The target is bacterial peptide deformylase, the enzyme that removes the formyl group from the start of newly made proteins. Its site combines one face of a helix, neighboring strands and several loops, with hydrophobic side chains lying among acidic ones.

Target sequence: MSTLPILKWPDPRLAQPCAPVQDPGTLDQLVTDMFETMYAAPGRGLAAPQVGVMTRLFVMDAGWKTGEMTPLVCINPAIRSASEDLATGEEGCLSVPGVTAQVARARQITLGFTDLSGQPQELALSGAAAIIAQHELDHLDGVMHFDRLEEAARAALLAEYDRARGA

Starting nanobody sequence: QVQLVESGGGLVQAGGSLRLSCAASGFSSRGLFMGWYRQAPGKQRELVAAIILDDLPFYADFVKGRFTISRGNAKNTVYLQMNSLSVEDTAVYYCATVSQGVLDDDISLYWGQGTQVTVSS

Residues are numbered sequentially along each chain, not by an antibody scheme. Of the nanobody's binding loops, CDR1 sits over target Pro71, CDR2 meets the helix around target Phe35, and CDR3 reaches from target Glu68 to the strand carrying Ala124. Each variant is compared with the reference, the best design so far. All structures and binding effects are computed rather than measured, and may be mistaken.

## Leu109 to Arg

Binder Leu109, in CDR3, rests against target Glu68 and Thr70. The swap to Arg is predicted to strengthen binding, and this variant becomes the reference. Arg109 stays against Glu68 and hydrogen-bonds to the backbone of target Met69, while binder Tyr37 loses its bond to that backbone and binder Val98 leaves target Thr70 and Pro71. A long, positive hydrogen-bond donor probably suits this acidic loop better than leucine.

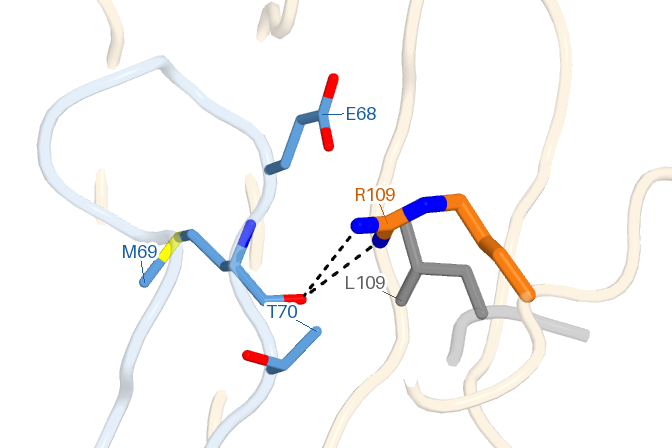
Leu109 to Arg is shown with the old side chain in gray, the new one in orange, and target Glu68, Met69 and Thr70 in blue. Throughout, dashed lines are the polar contacts of just the one model drawn; the text goes by what most predictions agree on, which may be fewer bonds.

## Val102 to Tyr

Binder Val102, in CDR3, only grazes target Leu123 and Ala124. The swap to Tyr is modelled as neutral for binding and is not kept. The ring lies against target Glu122, a contact that apparently adds little.

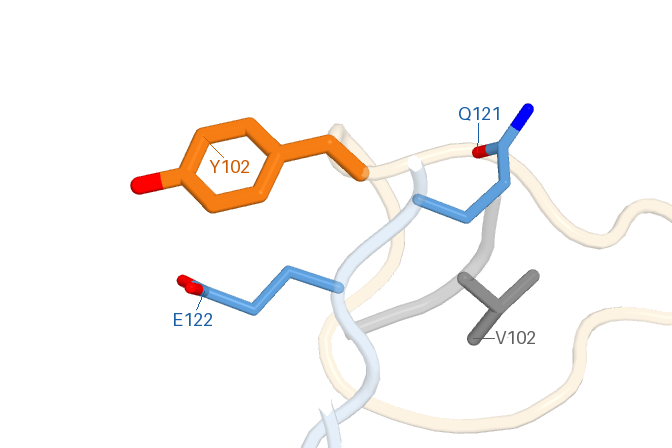
Val102 to Tyr appears beside target Gln121 and Glu122, with the old binder overlaid on the new pose.

## Val102 to Leu

The same valine, at the fringe of target Leu123 and Ala124, becomes Leu. This variant is predicted to bind about as strongly as the reference, so Val stays. Leu102 only brushes target Gln121 and Glu122. Two neutral swaps suggest a peripheral position.

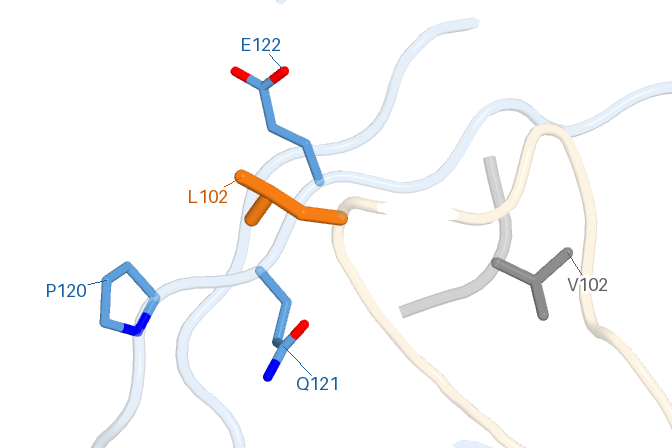
Val102 to Leu appears near target Pro120, Gln121 and Glu122, with the old binder overlaid on the new pose.

## Asp105 to Asn

Binder Asp105, in CDR3, makes marginal contact with target Ala124. With Asn here, binding is expected to be stronger than the reference's, and the swap is carried forward. Asn105 has the same faint contact, so the contacts do not explain the gain. Removing a negative charge near an acidic surface is one possible cause.

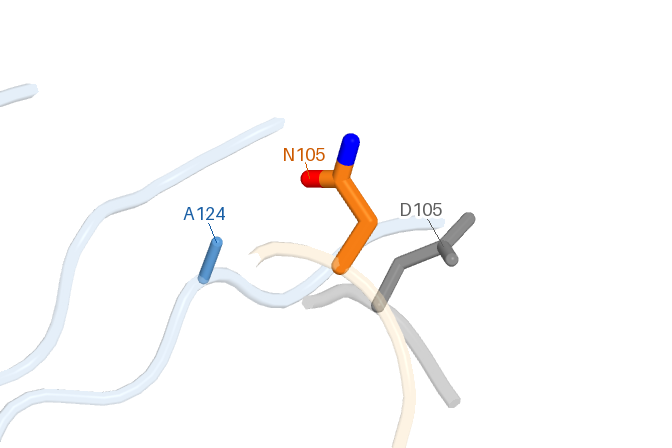
Asp105 to Asn appears beside target Ala124, with the old binder overlaid on the new pose.

## Asp55 to Thr

Binder Asp55, in CDR2, lightly touches target Met1 and Thr32. Introduced here, Thr is a neutral change for predicted binding and is not adopted. It keeps both light contacts. Binder Asp54 no longer sits near the like-charged target Asp28, with no evident benefit.

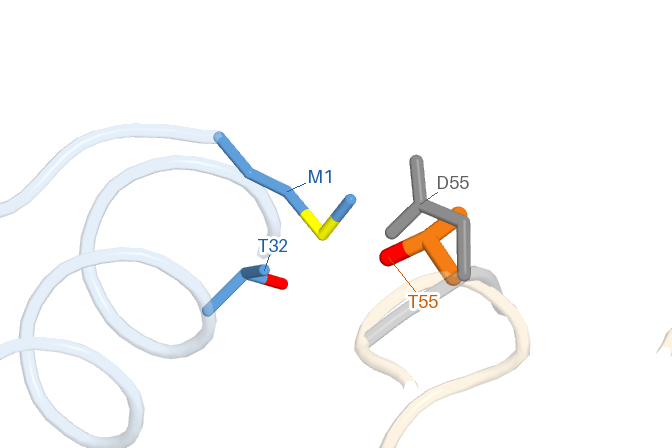
Asp55 to Thr is shown with target Met1 and Thr32.

## Asp104 to Ser

Binder Asp104, in CDR3, has no consistent contact with the target. The swap to Ser is predicted to leave binding essentially unchanged, and the reference stands. Ser104 just reaches target Glu122. Removing negative charge from CDR3 therefore does not seem to help at every position.

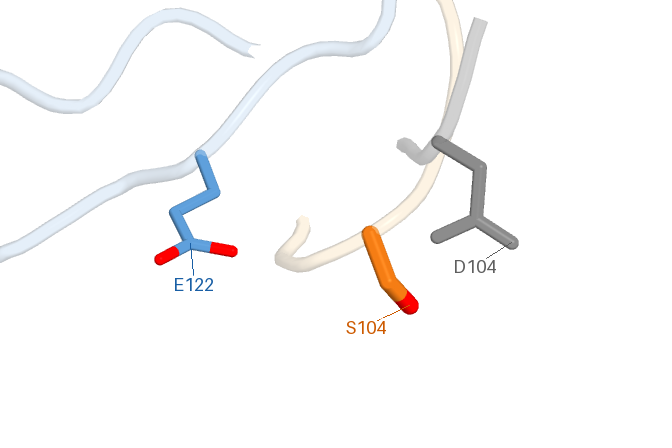
Asp104 to Ser appears near target Glu122, with the old binder overlaid on the new pose.

## Gln100 to Leu

Binder Gln100, in CDR3, lies against target Leu72 and Phe113 and hydrogen-bonds to the backbone of target Val73. The swap to Leu is a computed upgrade to binding and joins the reference. Leu100 instead meets target Gln121 and Leu123, and binder Arg109 gains a hydrogen bond to target Thr70. Nonpolar contact with the strand may outweigh the lost backbone bond.

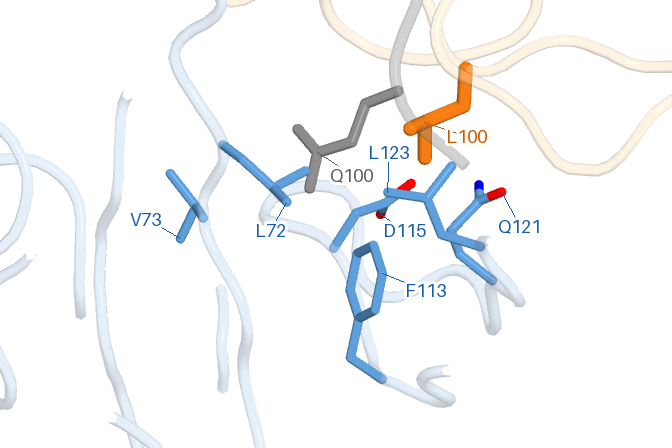
Gln100 to Leu is shown among target Leu72, Val73, Phe113, Gln121 and Leu123.

## Arg109 to Gly

Binder Arg109 now forms a salt bridge with target Glu68 and hydrogen bonds with target Thr70 and the Met69 backbone. With Gly in its place, the variant is predicted to bind far more weakly than the reference, so Arg stays. No reliable pose emerges, leaving the new contacts unknown. Losing the side chain that held this loop is the likely cause.

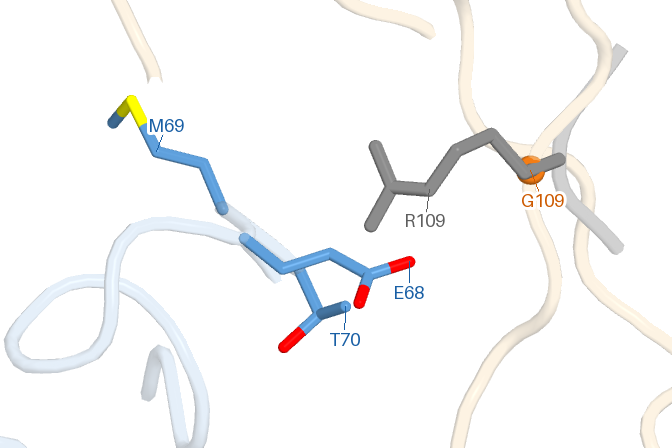
Arg109 to Gly is shown with target Glu68, Met69 and Thr70.

## Leu53 to Tyr

Binder Leu53, in CDR2, sits against Val31 and Thr32 of the target helix. For the Tyr variant, expected binding is weaker than the reference's, and Leu is retained. Tyr53 keeps Val31 and reaches target Leu116 but gives up Thr32. The larger, rigid ring may fit the helix surface less well.

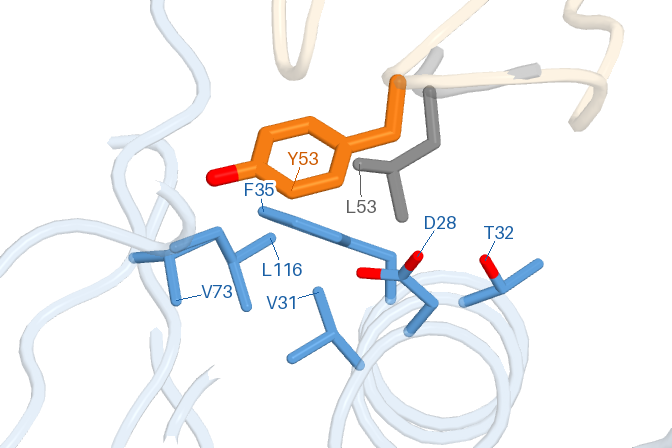
Leu53 to Tyr is shown among target Val31, Thr32, Phe35 and Leu116.

## Leu100 to Phe

Binder Leu100 contacts target Gln121 and Leu123. Introducing Phe is a neutral change for modelled binding, and the reference holds. The ring keeps both partners and adds target Leu72 and Phe113, so broader contact does not necessarily improve the prediction.

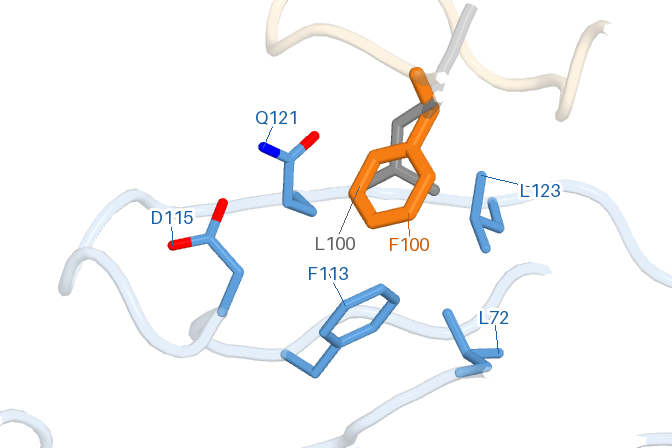
Leu100 to Phe is shown among target Leu72, Phe113, Gln121 and Leu123.

## Leu100 to Ile

The same leucine, against target Gln121 and Leu123, becomes Ile. The prediction is that binding stays about the same, and Leu remains. Ile100 holds those contacts, while binder Ile107 shifts from target Thr70 to Leu72 and binder Arg109 loses its bond to Thr70. Position 100 appears to accept several hydrophobic shapes.

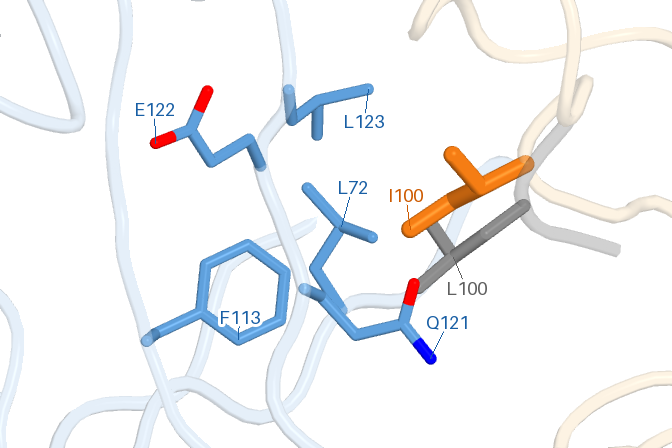
Leu100 to Ile is shown with target Leu72, Phe113, Gln121, Glu122 and Leu123.

## Leu53 to Gly

Binder Leu53, which covers target Val31 and Thr32, becomes Gly. The swap is a predicted downgrade to binding and is set aside. Gly53 makes no lasting target contact, although binder Leu32 picks up target Phe35. Leaving this patch of helix uncovered probably accounts for the loss.

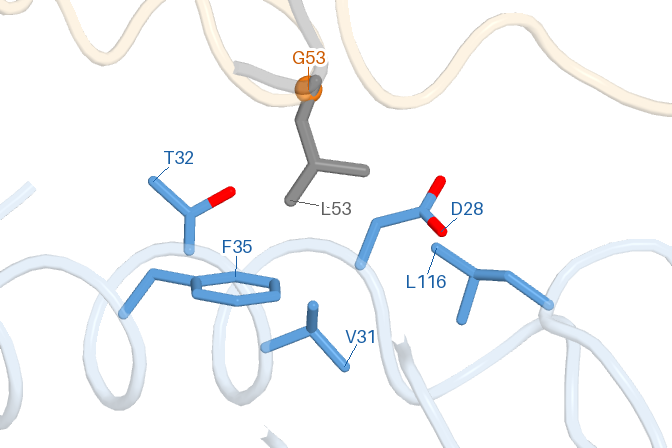
Leu53 to Gly is shown near target Val31, Thr32, Phe35 and Leu116.

## Asp55 to Ile

In the current reference, binder Asp55 rests against target Met1. The Ile variant is computed to bind more weakly, so Asp stays. Ile55 contacts target Thr32 and binder Leu53 gains target Phe35, but binder Leu32 loses target Leu72 and Val73. Since Thr was tolerated earlier, the cost may come from a bulkier nonpolar group shifting the binder, more than from lost charge.

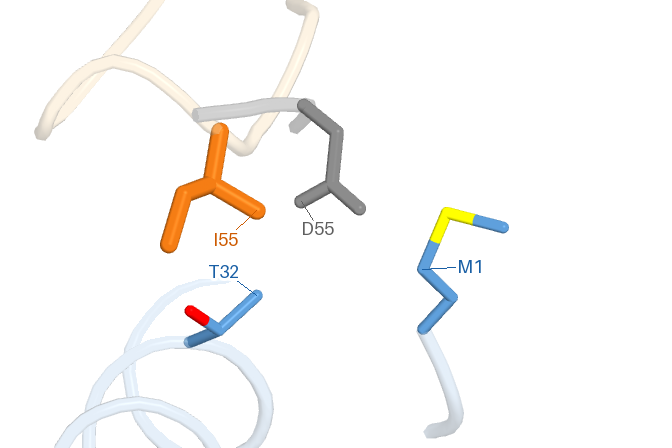
Asp55 to Ile is shown beside target Met1 and Thr32.

## Leu56 to His

Binder Leu56, in CDR2, nestles among target Met1, Phe35, Glu36 and Tyr39. With His, binding is expected to be far weaker than the reference's, and the swap is dropped. His56 retains only Glu36, and binder Ile107 and Arg109 both lose their hold on target Thr70. The polar ring seems a poor match for this largely hydrophobic patch.

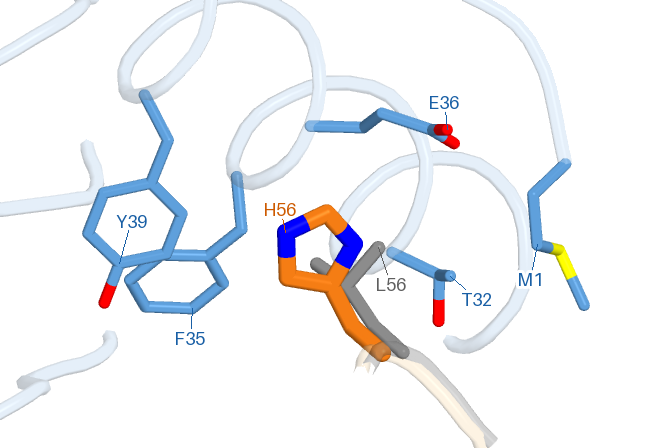
Leu56 to His is shown among target Met1, Phe35, Glu36 and Tyr39.

## Phe33 to Lys

Binder Phe33, in CDR1, lies over target Met69 and Pro71. Introduced here, Lys is a large setback for predicted binding, and Phe is kept. The modelled pose is too uncertain to assign contacts. A flexible, charged chain presumably cannot replace an aromatic ring on this nonpolar surface.

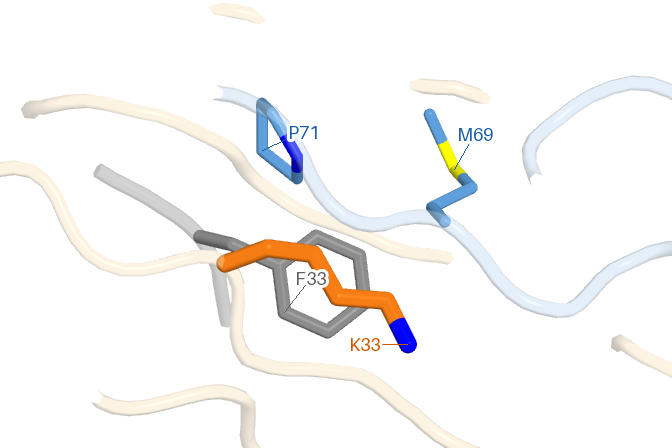
Phe33 to Lys is shown with target Met69 and Pro71.

## Leu32 to Val

Binder Leu32, in CDR1, touches target Pro71, Leu72 and Val73. The swap to Val is predicted to leave binding much as it was and is not carried forward. Val32 trades Leu72 for target Phe35. Elsewhere, binder Ser29 and Leu53 gain contacts while binder Ile52 and Ile107 lose some, and these shifts may roughly cancel.

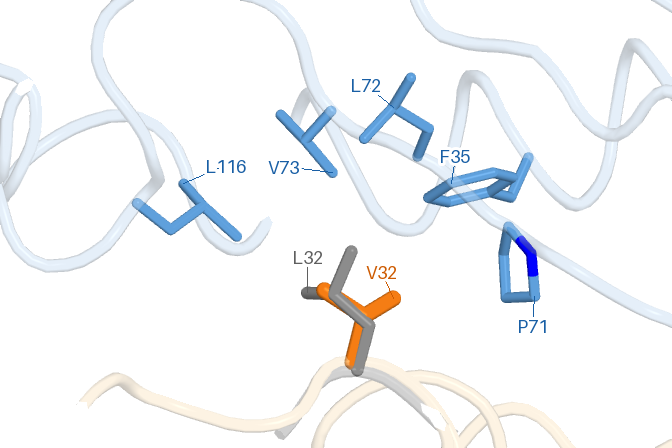
Leu32 to Val is shown among target Phe35, Pro71, Leu72 and Val73.

## Leu53 to Arg

Binder Leu53, seated on target Val31 and Thr32, becomes Arg. This variant is predicted to bind far more weakly than the reference, which stands. Arg53 nevertheless contacts target Val31 and Leu116, forms a salt bridge with target Asp28, and hydrogen-bonds to Thr32 and the Asp28 backbone. These contacts do not explain the loss, though burying a large charged group beside nonpolar residues may cost more than they return.

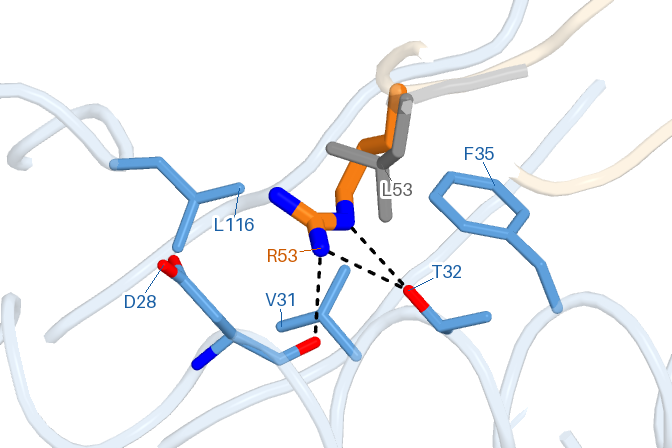
Leu53 to Arg is shown among target Asp28, Val31, Thr32 and Leu116.

## The final design and the target's preferences

The best design carries Leu109 to Arg, Asp105 to Asn and Gln100 to Leu. It is predicted to bind far better than the start, and its interface is modelled with confidence.

Final sequence: QVQLVESGGGLVQAGGSLRLSCAASGFSSRGLFMGWYRQAPGKQRELVAAIILDDLPFYADFVKGRFTISRGNAKNTVYLQMNSLSVEDTAVYYCATVSLGVLDNDISRYWGQGTQVTVSS

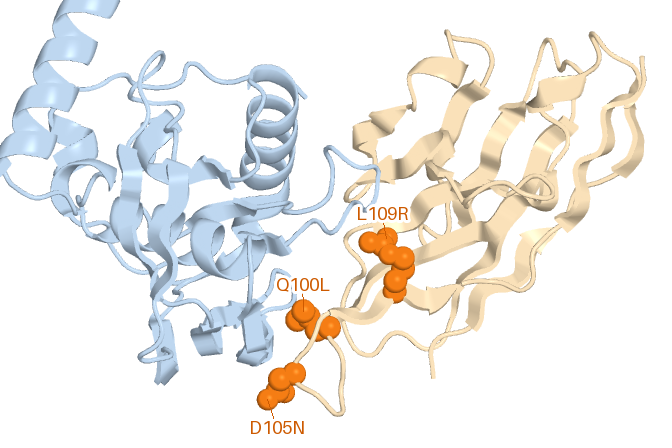
The whole final complex is shown with the target in pale blue, the binder in pale orange and the side chains that differ from the start as orange spheres.

The predictions favor a hydrophobic center: aromatic binder Phe33 over target Met69 and Pro71, binder Leu56 against target Phe35 and Tyr39, and a medium-sized aliphatic residue, binder Leu53, on target Val31 and Thr32. Binder position 32 accepts Leu or Val, and position 100 accepts Leu, Ile or Phe beside target Leu123.

Around that center, they favor binder Arg109, which offers charge and hydrogen bonds to the target loop from Glu68 to Thr70. They also prefer neutral Asn to Asp at binder position 105, which in the final model lies against target Glu122 and pairs backbones with target Ala124. Binder positions 102 and 104 appear indifferent to the swaps tried.

The predictions argue against putting polar or charged side chains at binder positions 33, 53 and 56, even where a salt bridge can form. They also disfavor Gly at 53 or 109, a bulky ring at 53, and Ile at 55.